A binder for this site on a phage protein from Clostridium has to cover a chemically mixed surface. A helix rich in serine, threonine and alanine runs through a short loop into β-strands, where a few nonpolar side chains lie among polar and charged ones. Covering a polar group costs it its water, so the binder must balance close packing against the need for hydrogen-bond partners.

Target sequence: MIDKDSKFQPSKEEAYKEAKSYWDGLTESREKTLETISASISASVKSSIFSVTHVIKKCDSEYVKQKLEDVGYEVSFGAKDDDTEFIIVSFEK

Starting design, a 93-residue helical minibinder: MITAEDLVDLVEAAAAKNLPPADVLEEIKEALKKSGSDNPRAEKLVANMADEAKKNPGDPDLFANGIFNIIMQASGGLSDEGKAKLLKLFRRF

In silico complex, binder last:
Amino acid sequence: MIDKDSKFQPSKEEAYKEAKSYWDGLTESREKTLETISASISASVKSSIFSVTHVIKKCDSEYVKQKLEDVGYEVSFGAKDDDTEFIIVSFEK
Amino acid sequence: MITAEDLVDLVEAAAAKNLPPADVLEEIKEALKKSGSDNPRAEKLVANMADEAKKNPGDPDLFANGIFNIIMQASGGLSDEGKAKLLKLFRRF
């Protein structure tokens, strides 16, 4: 059994598997957030509304911002607390 | 004319009754019609968010952020107090 208490891992394969599981968990959170925003954008476009505002985790903010800007959305941030912030996605032009 | 606070109060009452997301959206739709306000974008957004919620029944963040965006469209914006109130309500879902 792999112990998370900083004990040395006996093989590279076990260390890699543990690191990969951690990164895959972060990737799932980020992708879920993008899916939710995409659904909101779809509903807004069908309603002739050209922006959405979402509450997202701060740990996802830079990834989500970069992905949305890569496809041409304008992204800014609004009010925030310790763990979350508003992301504002505009697509008027 | 319906205010952002009227809609927030409606959502609070719905949360106290444990109404499912689709029923909450339907109550918002009826409240917008009863107010006599001609806000076709908000009415379309309610319908389109209800459709998205049916496609993604396990996504409580879509429902919460959908209601937030509907209130923004119907009222022209929320105060910081209104945003904070909605965030607290949505953490209960």
């Amino acid at each position: 059994m792999i112990d998370k208490d900083s004990k040395f891992q006996p093989s590279k394969e076990e260390a890699y598997k543990e690191a990969k599981s951690y990164w895959d968990g972060l990737t799932e959170s980020r992708e879920k957030t993008l899916e939710t925003i995409s659904a909101s954008i779809s509903a807004s476009v069908k309603s002739s509304i050209f922006s959405v505002t979402h509450v997202i985790k701060k740990c996802d903010s830079e990834y989500v911002k970069q992905k949305l800007e890569d496809v041409g959305y304008e992204v800014s941030f609004g009010a925030k607390d310790d763990d979350t912030e508003f992301i504002i996605v505009s697509f008027e032009k | 004319m319906i205010t952002a606070e009227d809609l927030v109060d409606l959502v609070e009452a719905a949360a106290a009754k444990n109404l499912p997301p689709a029923d909450v959206l339907e109550e918002i739709k009826e409240a917008l019609k009863k107010s006599g306000s001609d806000n076709p974008r908000a009415e379309k957004l309610v319908a389109n968010m209800a459709d998205e919620a049916k496609k993604n029944p396990g996504d409580p963040d879509l429902f919460a952020n959908g209601i937030f965006n509907i209130i923004m469209q119907a009222s022209g914006g929320l105060s910081d107090e209104g945003k904070a109130k909605l965030l607290k309500l949505f953490r209960r879902f």

All structures and outcomes here are computed predictions, and none has been confirmed by experiment. Each trial mutates the template, meaning the best design so far, and is compared with it. Mutations are always in the binder, whose helix 3 lies along the target helix and loop while helices 4 and 5 reach across the strands.

## Trial 1: L45M

Binder L45, in helix 3, nestles against target A43, S47 and I49, and its backbone hydrogen-bonds to S47. Methionine here is predicted to impair binding severely. The variant cannot be placed reliably on the target, so its contacts are unknown. A longer, more flexible chain may fill this spot less snugly than leucine.

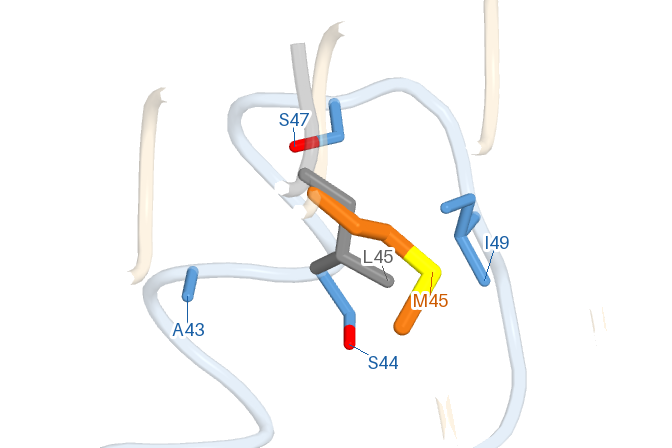
L45M laid onto the template's pose near target A43, S44, S47 and I49, with the old side chain gray, the new one orange and target residues blue. In every panel, a dashed line is a polar contact in that particular model; the text counts only contacts that most of the models share.

## Trial 2: N65D

In helix 4, N65 rests on target H54 and hydrogen-bonds to both H54 and the backbone of V55. The mutation is predicted to impair binding and leaves the pose uncertain. Aspartate keeps the shape but adds a charge and cannot donate a hydrogen bond, probably a poor trade beside a strand backbone.

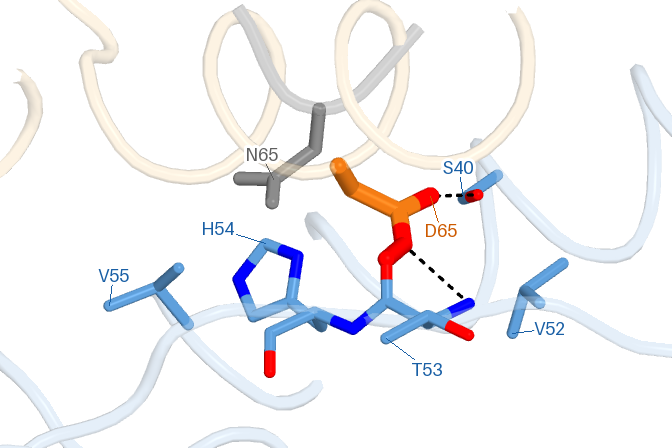
N65D with target V52, T53, H54 and V55.

## Trial 3: N48D

N48 of helix 3 touches target A43 and K46 and hydrogen-bonds to S47. Predicted binding is greatly impaired by aspartate, and no dependable pose emerges. Although target K46 might seem to invite an acid, losing the amide donor and partly burying a charge may cost more.

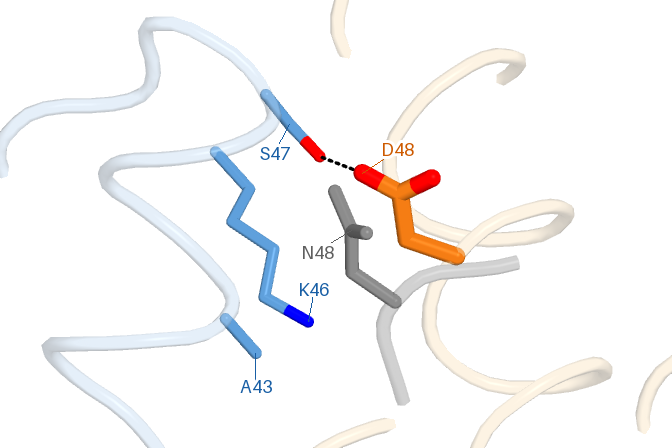
N48D with target A43, K46 and S47.

## Trial 4: K55N

Binder K55, in helix 3, sits close to the like charge of target K46. Replacing it with neutral asparagine is predicted to impair binding. The pose becomes doubtful, and the contacts offer no explanation, since removing a repulsion would ordinarily help.

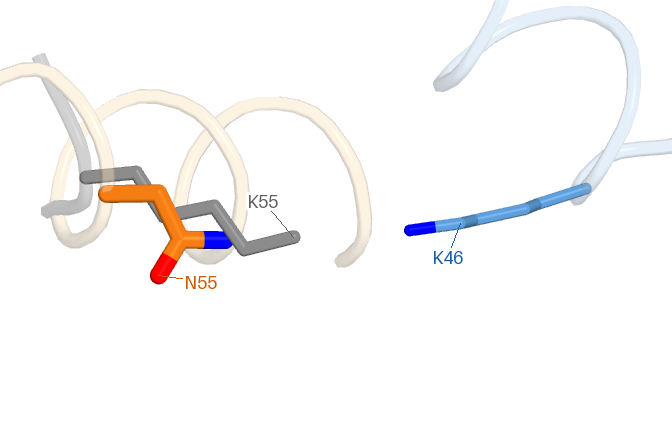
K55N with target K46.

## Trial 5: K55L

The same lysine beside target K46 now becomes leucine, which is nonpolar and favors helices. A large impairment of binding is predicted, again without a trustworthy pose. Lysine may serve the binder itself, perhaps by pairing with nearby acidic residues, but that is conjecture.

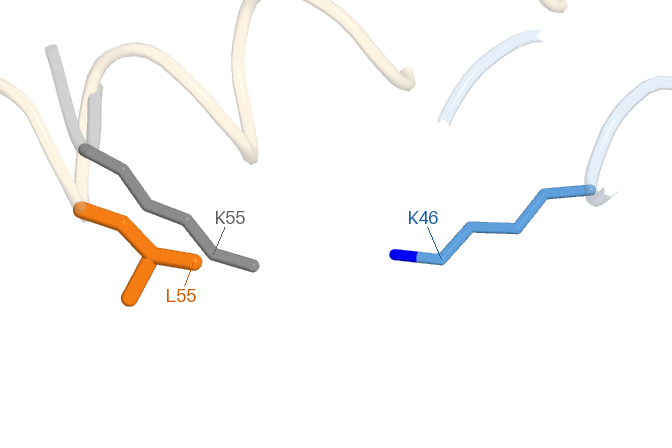
K55L with target K46.

## Trial 6: K44R+F68K+L87V

K44 in helix 3 touches target S47, F68 in helix 4 lies against target T53 and F86, and L87 in helix 5 meets target V55 and F86. Together the mutations are predicted to impair binding sharply, and the placement is unreliable. Putting a charge on a nonpolar patch while shortening a neighbor could be responsible, though no mutation is isolated.

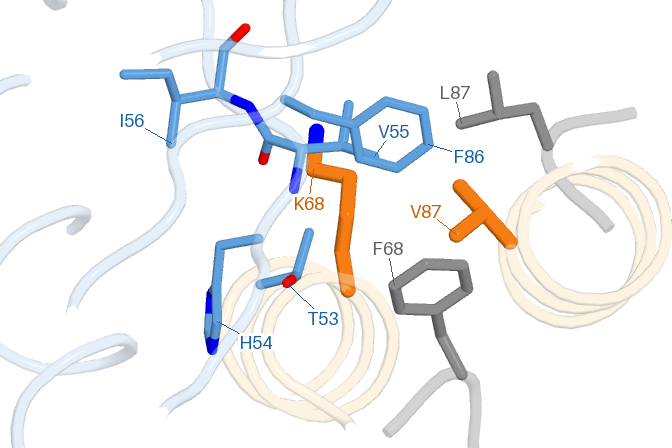
F68K and L87V laid onto the template's pose near target T53, H54, V55 and F86.

## Trial 7: L45V

Valine takes the place of the leucine that contacts target A43, S47 and I49. It is predicted to impair binding greatly, with no credible pose. Valine is shorter and its β-branching suits helices poorly. Since the longer methionine also fares badly, leucine's particular shape seems to matter.

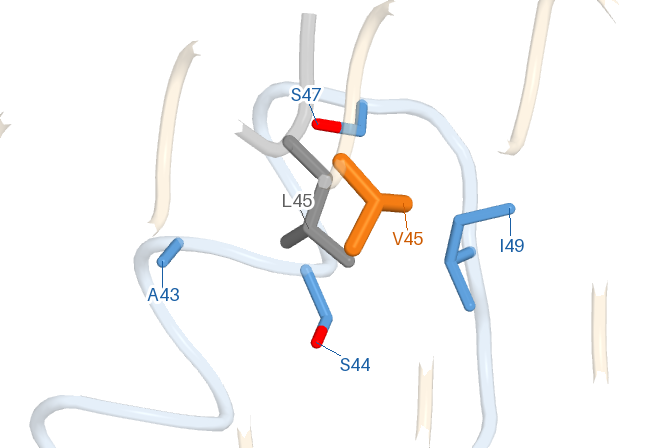
L45V with target A43, S44, S47 and I49.

## Trial 8: K55R+L62M+L87H

Binder K55 faces target K46, L62 in helix 4 covers target T36 and A39, and L87 touches target V55 and F86. This combination is predicted to impair binding heavily, leaving the complex ill-defined. A polar histidine may suit the nonpolar strand patch poorly, but either of the other mutations could contribute.

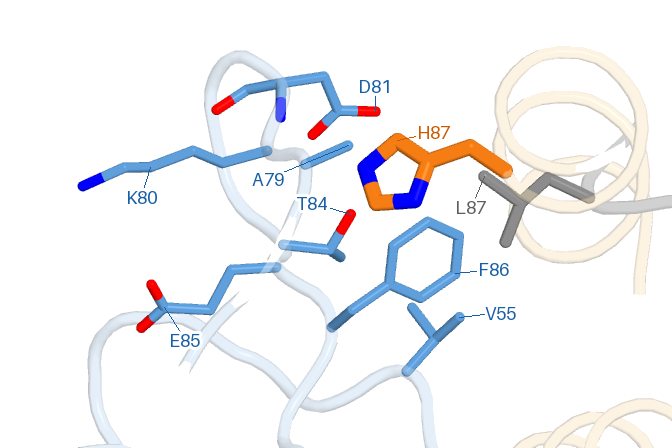
L87H with target V55, A79, K80, D81 and F86.

## Trial 9: K44H

Binder K44 leans on S47 in the target loop. With histidine, the prediction is impaired binding and an unsettled pose. A short, mostly neutral ring may be unable to reproduce the reach or charge of lysine.

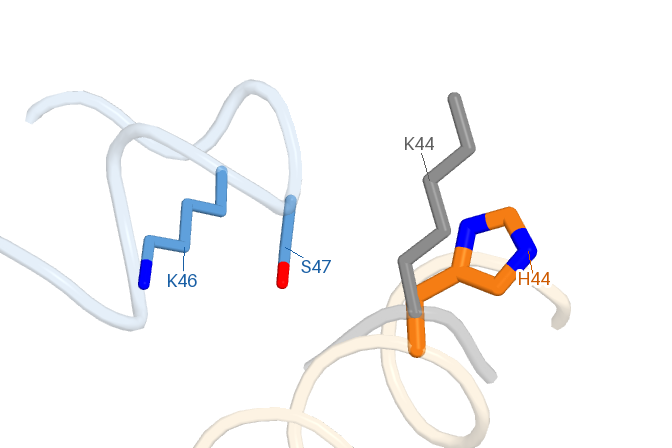
K44H with target K46 and S47.

## Trial 10: R41L+L45I+D61N

In helix 3, R41 lies against target I49, and L45 against target A43, S47 and I49. D61 in helix 4 only grazes target T36. The set is predicted to impair binding severely and yields no reliable pose. Isoleucine's different branching is a plausible cause, given the other substitutions for L45, but its effect cannot be separated here.

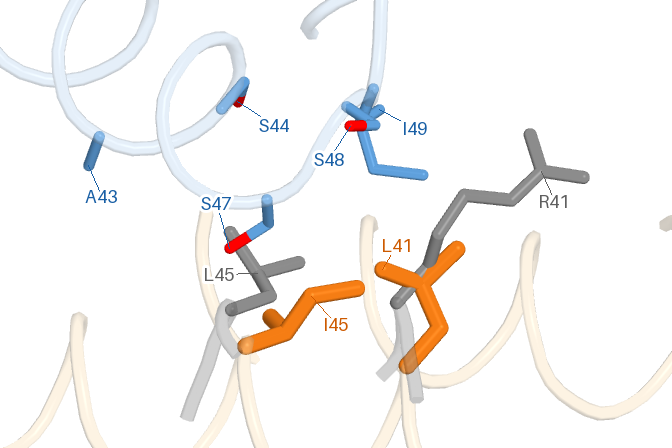
R41L and L45I with target A43, S47, S48 and I49.

## Trial 11: M49Q+D61E+R91K

M49 in helix 3 touches target A43, D61 brushes target T36, and R91 in helix 5 forms a salt bridge with target D81. These mutations are predicted to improve binding greatly, and all three enter the template.

Binder Q49 keeps the contact with target A43 while also touching and hydrogen-bonding to S40. K91 pairs with target D83 as well as D81, and E61 remains marginal, near target T33 and T36. Elsewhere, L45 gains target S44, N65 gains packing against target V55, and F68 shifts from target T53 and F86 onto V55. An amide partner for the serine and better charge pairing are both plausible reasons, but neither can be credited alone.

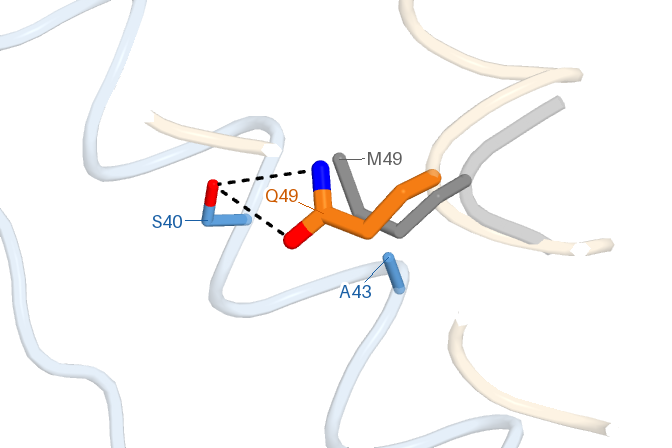
M49Q with target S40 and A43.

## Trial 12: F90R

In the new template, F90 of helix 5 covers target V55 and T84. Arginine is predicted to impair binding markedly, and the model cannot settle on a pose. Exchanging an aromatic ring for a charged group probably deprives the target valine of nonpolar cover.

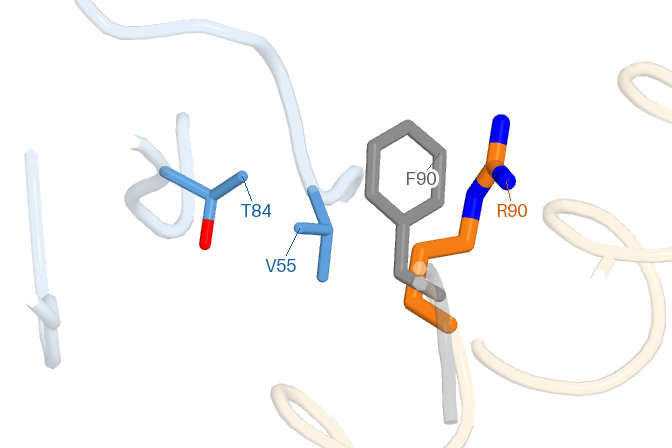
F90R with target V55 and T84.

## Trial 13: F68V

Binder F68 now rests against target V55 alone. A large improvement in binding is predicted for valine, and the mutation is carried forward.

Though smaller, V68 touches target H54, V55 and F86. Meanwhile N65 gives up its packing against target V55, and L87 loses target A79 and T84. The ring may have been too bulky for helix 4 to sit comfortably on the strands. Valine relieves that bulk while staying nonpolar, unlike the lysine of trial 6.

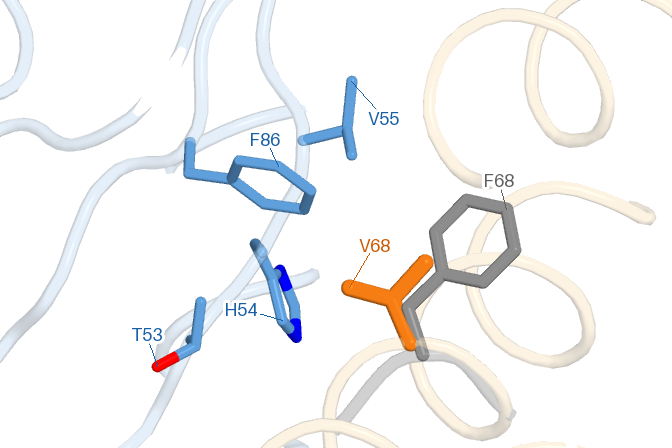
F68V with target T53, H54, V55 and F86.

## Trial 14: N69T+K83Y+L86W

N69 in helix 4 touches target V52 and hydrogen-bonds to target S44 and the backbone of T53. In helix 5, K83 meets target A79 and F86, and binder L86 also touches that phenylalanine. The combination is predicted to impair binding drastically, with the pose left in doubt. Threonine may be too short to link the target's helix and strand, and the added rings may crowd the interface; the trial cannot distinguish these possibilities.

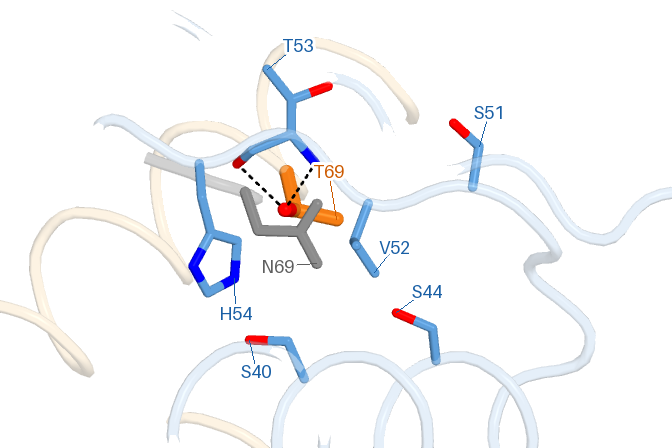
N69T with target S44, V52, T53 and H54.

## Trial 15: K44I

Binder K44 still lies against target S47. Isoleucine is predicted to impair binding substantially.

The new side chain contacts target I49 instead, and neighboring L45 loses its packing against target S44 and S47, along with its backbone hydrogen bond to S47. N48 gains a hydrogen bond to the backbone of target A43, and L87 reaches target E85, apparently without compensating. As with histidine, a shorter side chain may fail to hold helix 3 in place against the loop.

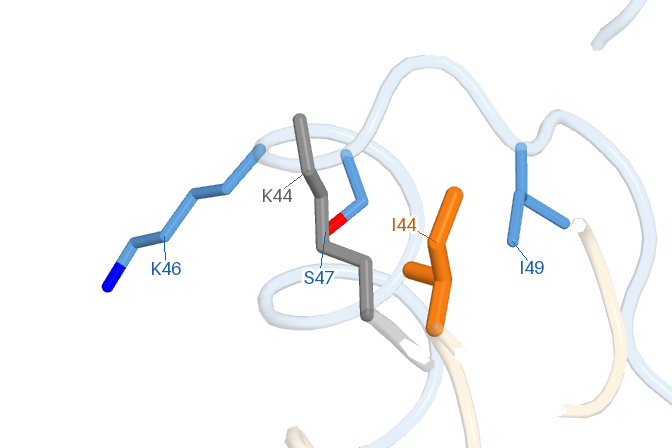
K44I with target K46, S47 and I49.

## Trial 16: Q49R

Binder Q49 touches target S40 and A43 and hydrogen-bonds to the serine. Changing it to arginine is predicted to impair binding strongly.

R49 retains only target A43. L45 loses target S44 and N48 its packing against target A43 and K46, while V68 gains target T53 and L87 regains target A79. Arginine may be too long and highly charged for this space. Like the original methionine, it makes no hydrogen bond to target S40, which supports a role for glutamine.

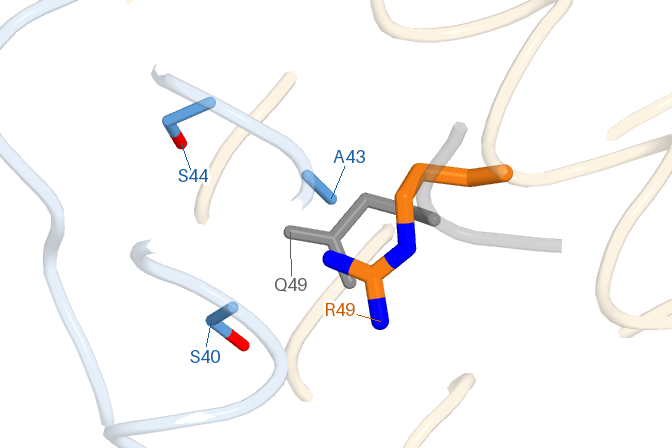
Q49R with target S40, A43 and S44.

## What the target asks of a binder

The best design comes from trial 13 and carries M49Q+D61E+F68V+R91K. It is predicted to bind far better than the starting design, and its interface is modelled with confidence.

Final sequence: MITAEDLVDLVEAAAAKNLPPADVLEEIKEALKKSGSDNPRAEKLVANQADEAKKNPGDPELFANGIVNIIMQASGGLSDEGKAKLLKLFKRF

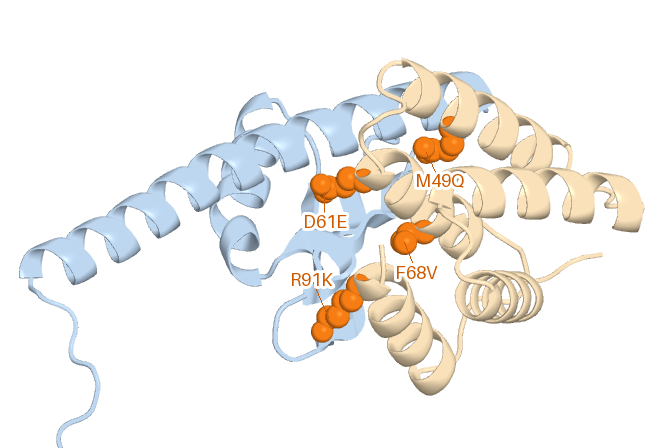
The final complex, with the target pale blue, the binder pale orange and the side chains that differ from the start as orange spheres.

Along the target's helix and loop, the predictions favor closely fitted side chains: leucine at binder position 45 against target A43, S47 and I49, and neutral amides at binder positions 48 and 49 for target S47 and S40. Lysine is preferred at binder position 44, and also at 55 despite the nearby target K46.

On the strands, the favored design uses binder N65 and N69 to hydrogen-bond to the target backbone. It covers the patch around target V55 and F86 with a compact V68, supported by L87 and F90. At the edges, binder K91 pairs with target D81 and D83, E52 with target K46, and D59 with target K32, although none of these salt bridges is tested alone.

The predictions argue against turning the interface amides into charged residues, reshaping binder L45, and placing charge on the target's nonpolar strand patch or excess bulk at binder position 68.